Q: The target is an archaeal gamma carbonic anhydrase family protein.

Target sequence: MPLIEYFGKLPKVHPKAYVSPNAFVSGSVELDEGASIFDYAVVRGDFSTIKIGKYSNIQDNCSVHAGVTPCIIGDYVTVGHGAVVHGATIGNYVIVGINSTVLDGAVIGDRCIIGAGAVVTPNTKIPSNSLVLGNPAKPVKELEERHIATIKLSAESYAELAQKYKQLLEGKK

Starting minibinder: MDSGMSDEEMFDFLPKALRKFRKYDKRAEASEASSGSSDEEKEKRLKLSIRIQRALLDLMEAYMIV

Folding the sequences together gives this model.
């Protein structure tokens, strides 16, 4: 397992969470029930804490780093392939789009979609129920129920996929 | 369909397809547990299940509003 202790802090991984053998996870990191970290993701709680909530997924090649500012990621969050979350607070039911960047002090409300390639600049506050696009990223419209349902479906389905990978690697089914 | 679906039509279709697959996959797993399937058969089904679910998720992400 790629869990690295850093100055007396060992990542805390819930028994039902999944961490890919190809990920790198170090320091003050808490991974809750059903959460997952996929291949070649780097999750480092060097100076402050990273918390990753229930049924949230950190996809391939992501970088999640808590420098001075903690990195708090809520429940049912999808952090898409190659995204960067650096010292930011993200609510529940959020999609952080492929190759997007969320920077220090940014606060993303519940039920948001951050568009692919978007850059949420430092200390930006995004209200709940927002579709957020661009660089610098701006809310461009409110989400509808069908978008919220898709966010939930994505998180649940990635959590299931993570459990399938865990099962395959353990060879127990 | 000659032109295929628009991006919005595909966005509406893919979540429905994923939900249907999840239901089918869960029923197949339950049937396998009660039938005495071999470990090899269970592994082959699991690999196929991973491939299908990953493909649907990848496609759904490609048609997400951006």
């Amino acid at each position: 397992m790629p869990l690295i202790e850093y100055f007396g802090k060992l990542p805390k991984v819930h028994p039902k969470a999944y961490v890919s053998p190809n990920a790198f996870v170090s320091g003050s990191v808490e991974l809750d029930e059903g959460a997952s970290i996929f291949d070649y993701a780097v999750v480092r709680g060097d100076f402050s804490t990273i918390k990753i909530g229930k049924y949230s997924n950190i996809q391939d090649n992501c970088s999640v780093h808590a420098g001075v500012t903690p990195c708090i990621i809520g429940d049912y969050v999808t952090v898409g392939h190659g995204a960067v979350v650096h010292g930011a607070t993200i609510g529940n039911y959020v999609i952080v789009g492929i190759n997007s960047t969320v920077l220090d002090g940014a606060v993303i409300g519940d039920r948001c979609i951050i568009g692919a390639g978007a850059v949420v600049t430092p200390n930006t506050k995004i209200p709940s129920n927002s579709l957020v696009l661009g660089n610098p990223a701006k809310p461009v419209k409110e989400l509808e129920e069908r978008h919220i349902a898709t966010i939930k479906l994505s998180a649940e389905s990635y959590a299931e996929l993570a459990q399938k990978y865990k099962q395959l690697l353990e060879g127990k089914k | 369909m000659d032109s295929g679906m628009s991006d919005e039509e595909m966005f509406d279709f893919l979540p429905k397809a994923l939900r249907k697959f999840r239901k089918y996959d869960k029923r197949a797993e339950a049937s396998e547990a009660s039938s005495g399937s071999s470990d090899e058969e269970k592994e082959k089904r699991l690999k196929l299940s991973i491939r299908i679910q990953r493909a649907l998720l990848d496609l759904m992400e490609a048609y997400m509003i951006v």

Every structure and binding effect here is a computed prediction, not a measurement.

The first round makes the binder replacement E8R in helix 1, where E8 has no steady target contact. Does it favour binding or disfavour it?

A: It is predicted to disfavour it strongly. No reliable bound arrangement emerges, which the contacts do not explain. The starting design remains the reference, the best so far.

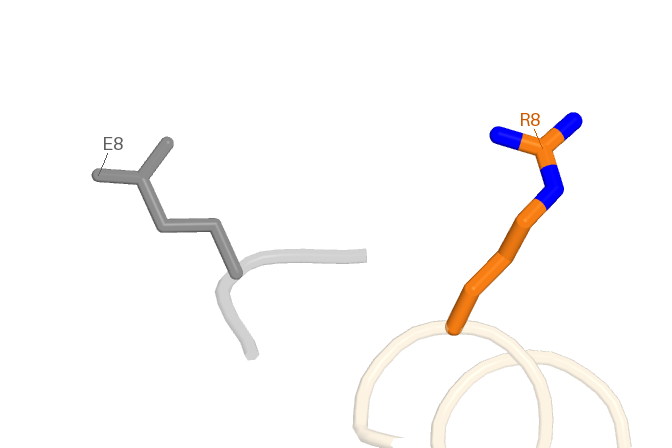
E8R laid onto the starting pose, old side chain gray and new orange, with no target residue (blue in these close-ups) near enough to draw. Only one of the repeated predictions is pictured each time, with dashes for its possible hydrogen bonds; the description keeps to bonds found in a majority of the models.

Q: In binder helix 2, E61 hydrogen-bonds to the target's Q59, H81 and Y158, also resting against Y158. Does E61Q bind less or more avidly?

A: Far less avidly, by prediction, with no dependable placement on the target. Losing the charge may unsettle that polar network in this version of the binder. The reference stays.

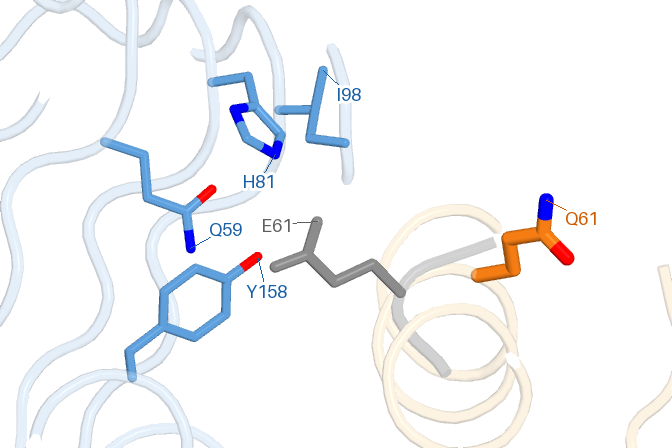
E61Q with target Q59, H81, I98 and Y158.

Q: K26, in binder helix 1, makes no lasting target contact. Is K26R likely to hurt the interaction?

A: Yes, the prediction is much worse, and it is dropped. The binding position becomes uncertain although the charge is preserved, and the contacts offer no explanation.

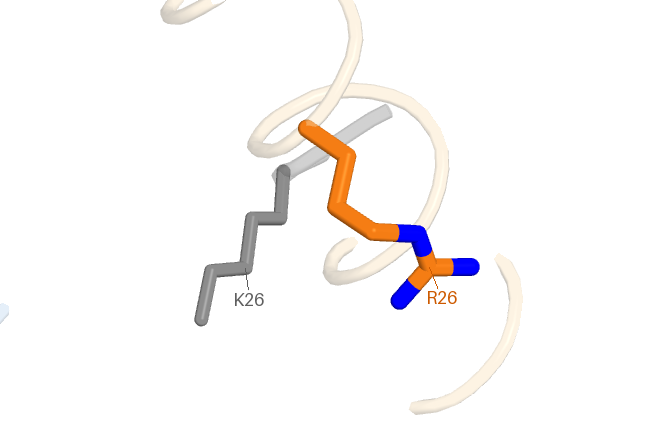
K26R laid onto the starting pose, with no target residue near enough to draw.

Q: Next come L18F, R22A and E43D together. Binder L18 and R22 lie against target L153, R22 forms salt bridges with target E156 and E160, and binder E43 touches target L168. Is affinity lost or gained?

A: Predicted affinity is lost, so the reference stands. F18 reaches target L153 and S157, A22 has no steady partner, and D43 only grazes target L168 and K172. Binder R54 also loses its salt bridge to target D60. Missing charge pairs are a plausible cost, but no replacement can be blamed individually.

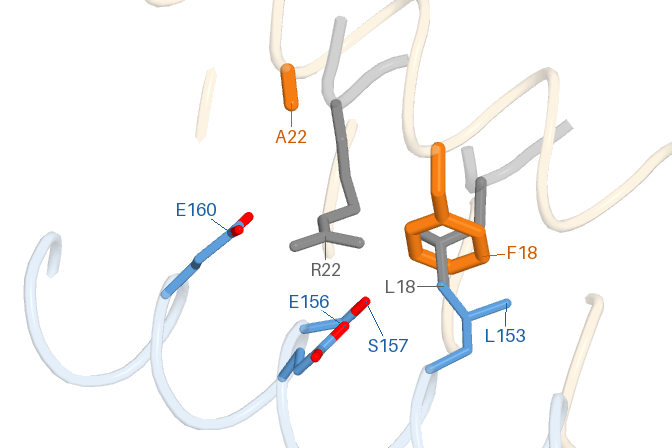
L18F and R22A with target L153, E156, S157 and E160.

Q: Binder R54 forms that bridge from helix 2 and hydrogen-bonds to target Y165. Does R54D retain, exceed or fall short of the reference's binding?

A: It is predicted to fall far short, with no convincing complex, and is discarded. Aspartate is shorter and negative, so it probably cannot complement the target's acidic D60.

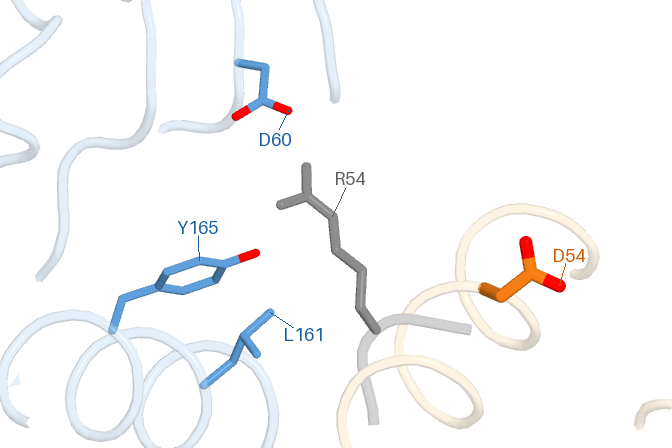
R54D laid onto the starting pose, with target D60, L161 and Y165.

Q: M64, in the binder's tail, nestles against target I95 and T150. Does M64A favour binding or disfavour it?

A: It strongly disfavours predicted binding and leaves the pose unresolved. Alanine is presumably too small to cover the hydrophobic surface that methionine reaches. The reference is unchanged.

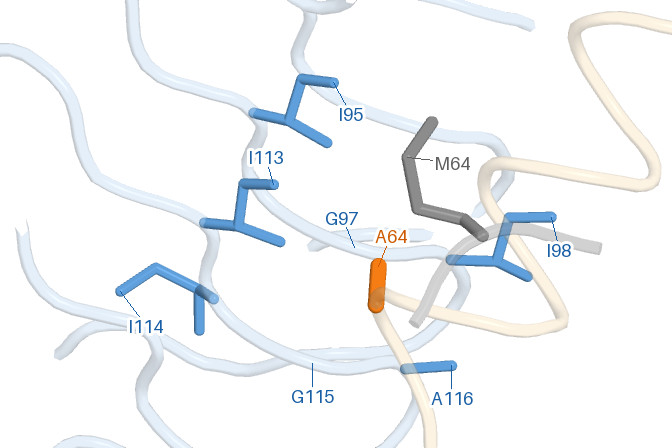
M64A laid onto the starting pose, with target residues including I95, I98 and I113.

Q: This round combines E8R, Q53F and E61Q. Binder E8 has no steady partner, and E61 bonds to target Q59, H81 and Y158. Binder Q53, in helix 2, hydrogen-bonds to target E160, K164 and the S157 backbone. Is binding less or more avid?

A: More avid, by prediction, and this becomes the reference. F53 lies against target S157 and K164. Q61 keeps hydrogen bonds to target Q59 and Y158 and touches I98, while R8 leans on target R146 despite their like charges. Binder R54 adds contact with target L161, and binder M64 with target I113.

E8R and E61Q each fared very poorly alone, so their effects depend on context. The aromatic ring may help by covering the target's helix, but Q53F is never tried alone, and the gain belongs to the trio.

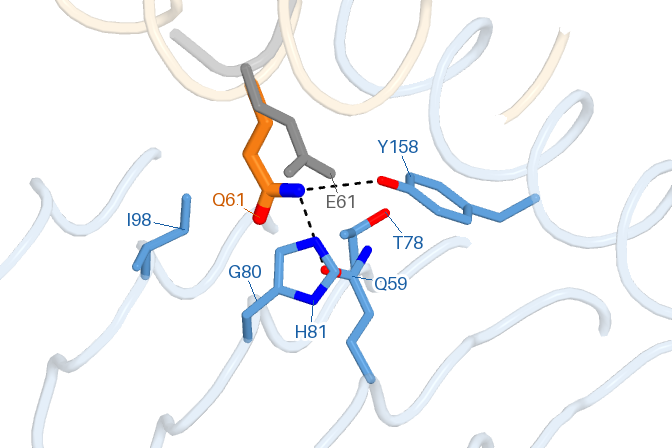
E61Q in the combined variant, with target residues including Q59, H81, I98 and Y158.

Q: Binder E43, in helix 2, rests on target L168. Is E43R likely to hurt the interaction?

A: No, the predicted interaction stays about the same, and the reference is kept. R43 still touches L168 and adds a hydrogen bond to its backbone. Charge seems to matter little at this edge of the site.

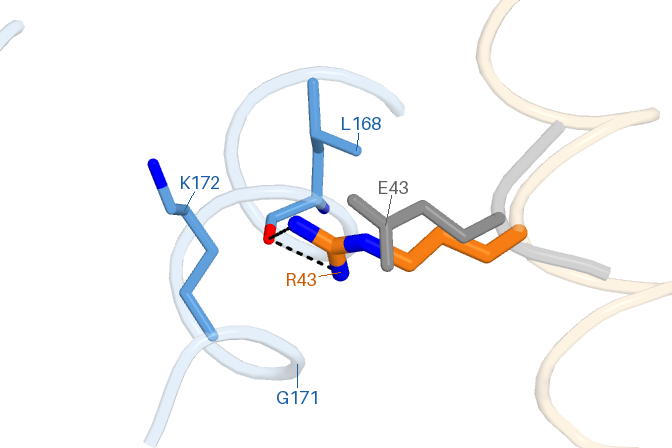
E43R with target L168, G171 and K172.

Q: Binder L18, in helix 1, now contacts target L153 and S157. Does L18V lose or gain affinity?

A: Neither, by prediction, so leucine stays. V18 touches only L153, while binder F53 picks up target E160 and L161 and binder M64 loses target I113. A smaller hydrophobic side chain appears sufficient here.

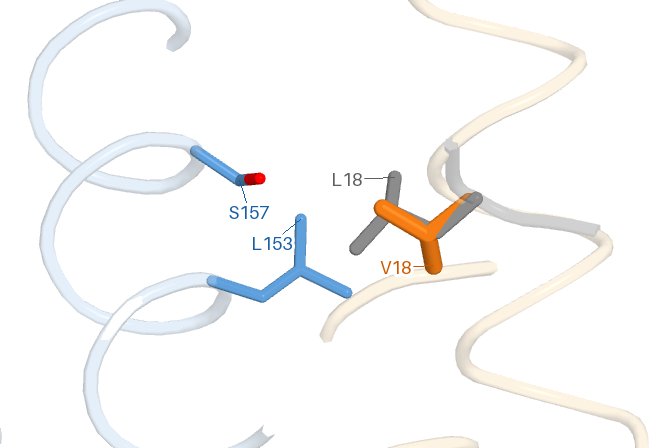
L18V with target L153 and S157.

Q: Binder R22 lies on target L153 and pairs with E156 and E160. How does R22Y compare with the reference?

A: Its predicted binding falls far short, with no trustworthy pose, and it is dropped. Tyrosine offers bulk but no positive charge for the two glutamates. That likely cost also fits the earlier variant containing R22A.

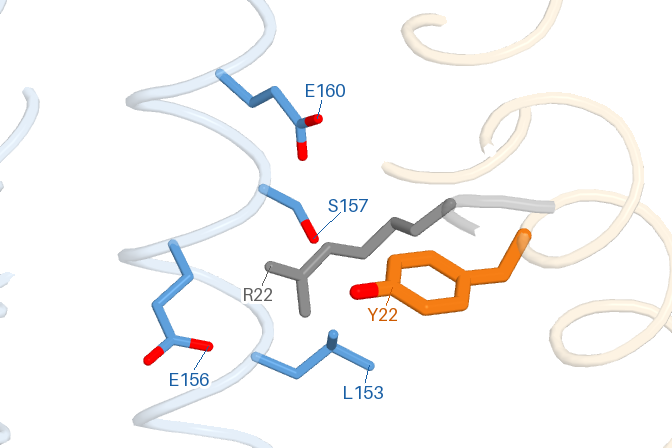
R22Y with target L153, E156, S157 and E160.

Q: Now take L18H, L57K and Q61N. Binder L18 touches target L153 and S157; binder L57, in helix 2, sits against target S157, Y158 and L161; binder Q61 bonds to target Q59 and Y158 and touches I98. Does the set favour binding?

A: It is predicted to disfavour it heavily, with no settled complex, so the reference holds. Two hydrophobic contacts become polar or charged, and asparagine shortens a hydrogen-bonding side chain. Any of these could contribute.

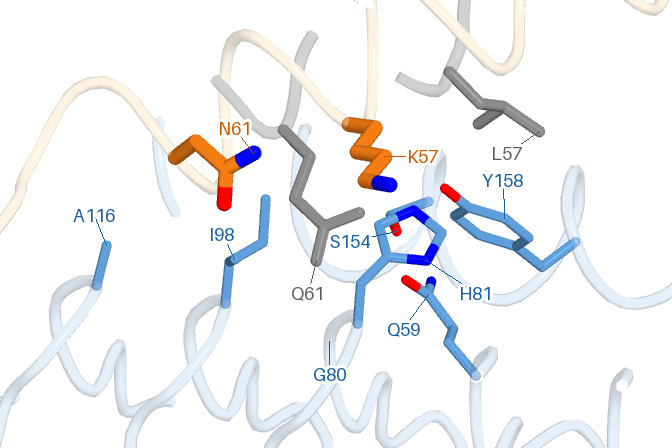
Q61N and L57K laid onto the reference pose, with target residues including Q59, H81, S154 and Y158.

Q: What about L57I alone, at that contact with target S157, Y158 and L161? Less or more avid?

A: Less avid in the prediction, so leucine is kept. I57 touches the same residues, but binder I65 loses target G115 and other contacts shift. Isoleucine branches closer to the backbone and may fit less comfortably, though the contacts alone do not settle the cause.

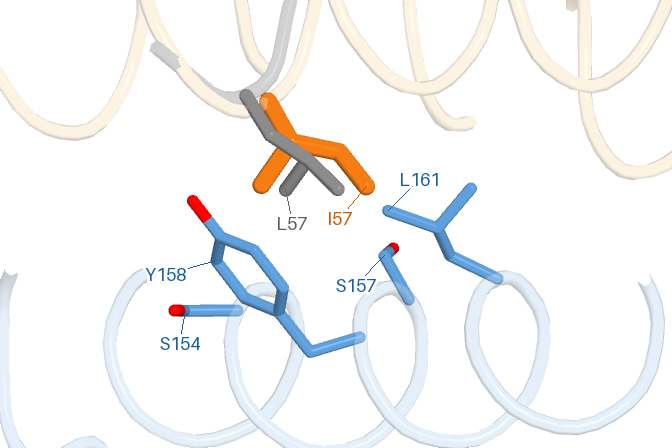
L57I with target S154, S157, Y158 and L161.

Q: Binder L46, in helix 2, meets target K164, Q167 and L168. Is L46V likely to hurt?

A: No, predicted binding is about level, and the reference stays. V46 keeps only K164, while binder F53 gains target E160 and L161. The lost contacts seem dispensable, or are offset.

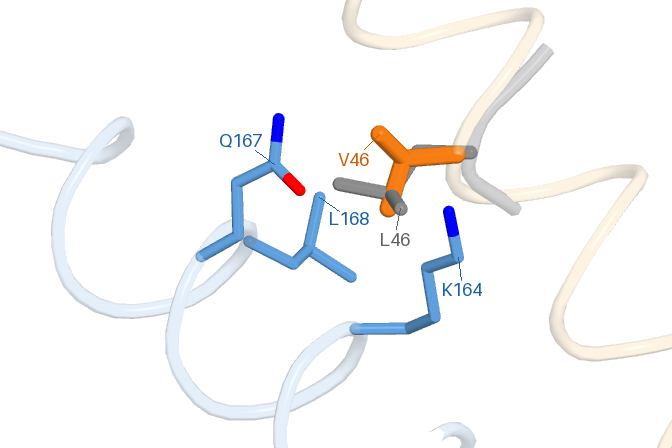
L46V with target K164, Q167 and L168.

Q: The binder's terminal residue, V66, just brushes target H147. Does V66F lose or gain affinity?

A: It gains predicted affinity and becomes the reference. F66 makes a backbone hydrogen bond to target R146. Binder M64 trades target I113 for I151, while binder L18 loses target S157 and binder I65 loses target G115. The ring has no steady contact of its own, so the benefit may come from reseating the tail. A similar backbone bond appears in the weaker L57I variant, so that bond is no guarantee.

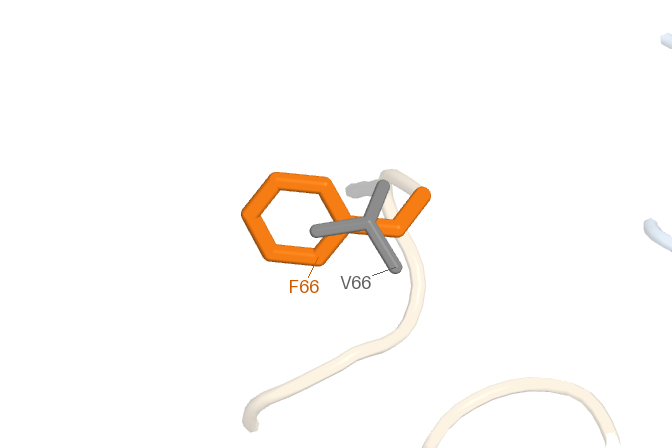
V66F, with no target residue near enough to draw.

Q: Consider R8E, F11Y and Q61H. Binder R8 leans on target R146; binder F11, in helix 1, contacts target R146, H147 and T150; binder Q61 engages target Q59, Y158 and I98. Is the reference's binding retained or exceeded, or does the variant fall short?

A: It is predicted to fall short and is not kept. E8 has no steady partner, Y11 touches target R146 and hydrogen-bonds to T150, and H61 bonds to target S154 and rests on Y158. The binder's tail loses target I151 and L131. The new hydrogen bonds may not repay the lost packing, but the three effects cannot be separated.

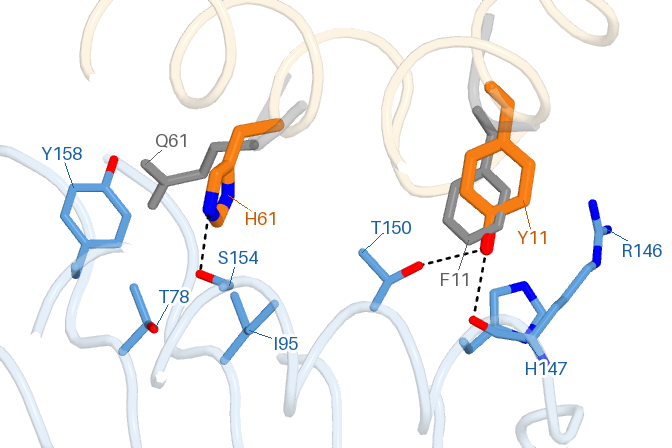
Q61H and F11Y with target residues including R146, H147, T150, S154 and Y158.

Q: Next are R8Y, F53E and M60N. Binder R8 touches target R146, binder F53 covers target S157 and K164, and binder M60, in helix 2, lies against target T150, L153 and S154. Do they favour binding or disfavour it?

A: They sharply disfavour predicted binding, giving no credible pose, and the reference stands. Making two nonpolar contacts polar probably weakens packing along the target's helix, though no single replacement is isolated.

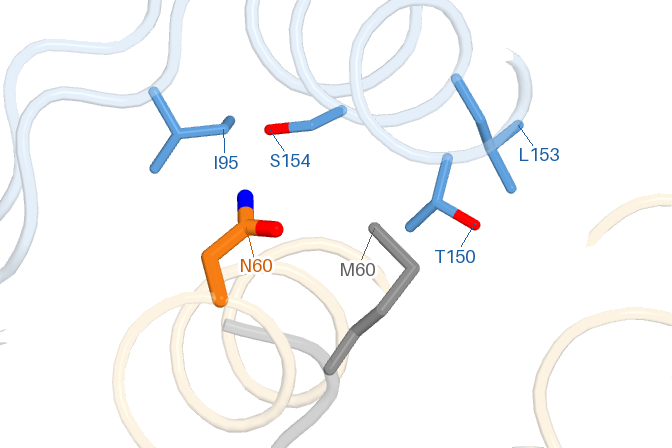
M60N laid onto the reference pose, with target I95, T150, L153 and S154.

Q: Binder R54 now pairs with target D60, touches L161 and bonds to Y165. Does R54D bind less or more avidly in this background?

A: Less avidly, by prediction, so arginine stays. This time a pose survives: D54 keeps L161 and Y165 but loses the salt bridge. That again points to the charge pair, with the accumulated replacements perhaps cushioning its loss.

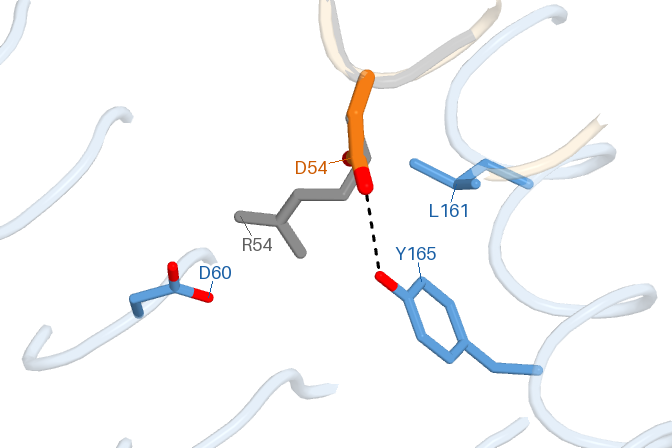
R54D with target D60, L161 and Y165.

Q: Which design is best overall?

A: The one carrying E8R, Q53F, E61Q and V66F, which has a confidently modelled interface and better predicted binding than the start.

Final sequence: MDSGMSDREMFDFLPKALRKFRKYDKRAEASEASSGSSDEEKEKRLKLSIRIFRALLDLMQAYMIF

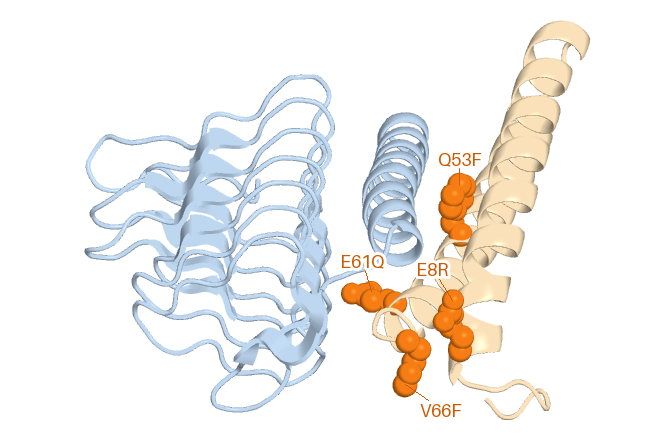
The final complex, target pale blue and binder pale orange, with side chains that differ from the start as orange spheres.

Q: What does this target want from a binder?

A: The predictions favour nonpolar coverage of the target's helix from R146 to L168, supplied by binder F11, L18, I50, F53, L57 and M60, with binder M64 reaching target I95 and I151. They also favour two positive anchors: binder R22 for target E156 and E160, and binder R54 for target D60. Glutamine at binder 61 suits target Q59 and Y158, but is favoured only alongside R8 and F53. Phenylalanine is preferred to valine at binder 66.

Binder positions 18 and 46 tolerate valine, and 43 accepts glutamate or arginine. The predictions argue against removing either anchor's positive charge, shrinking M64, putting isoleucine at 57, or making several nonpolar contacts polar at once. Even binder positions without steady contacts, such as 8 and 26 at the start, can be sensitive, so each replacement needs judging in its own background.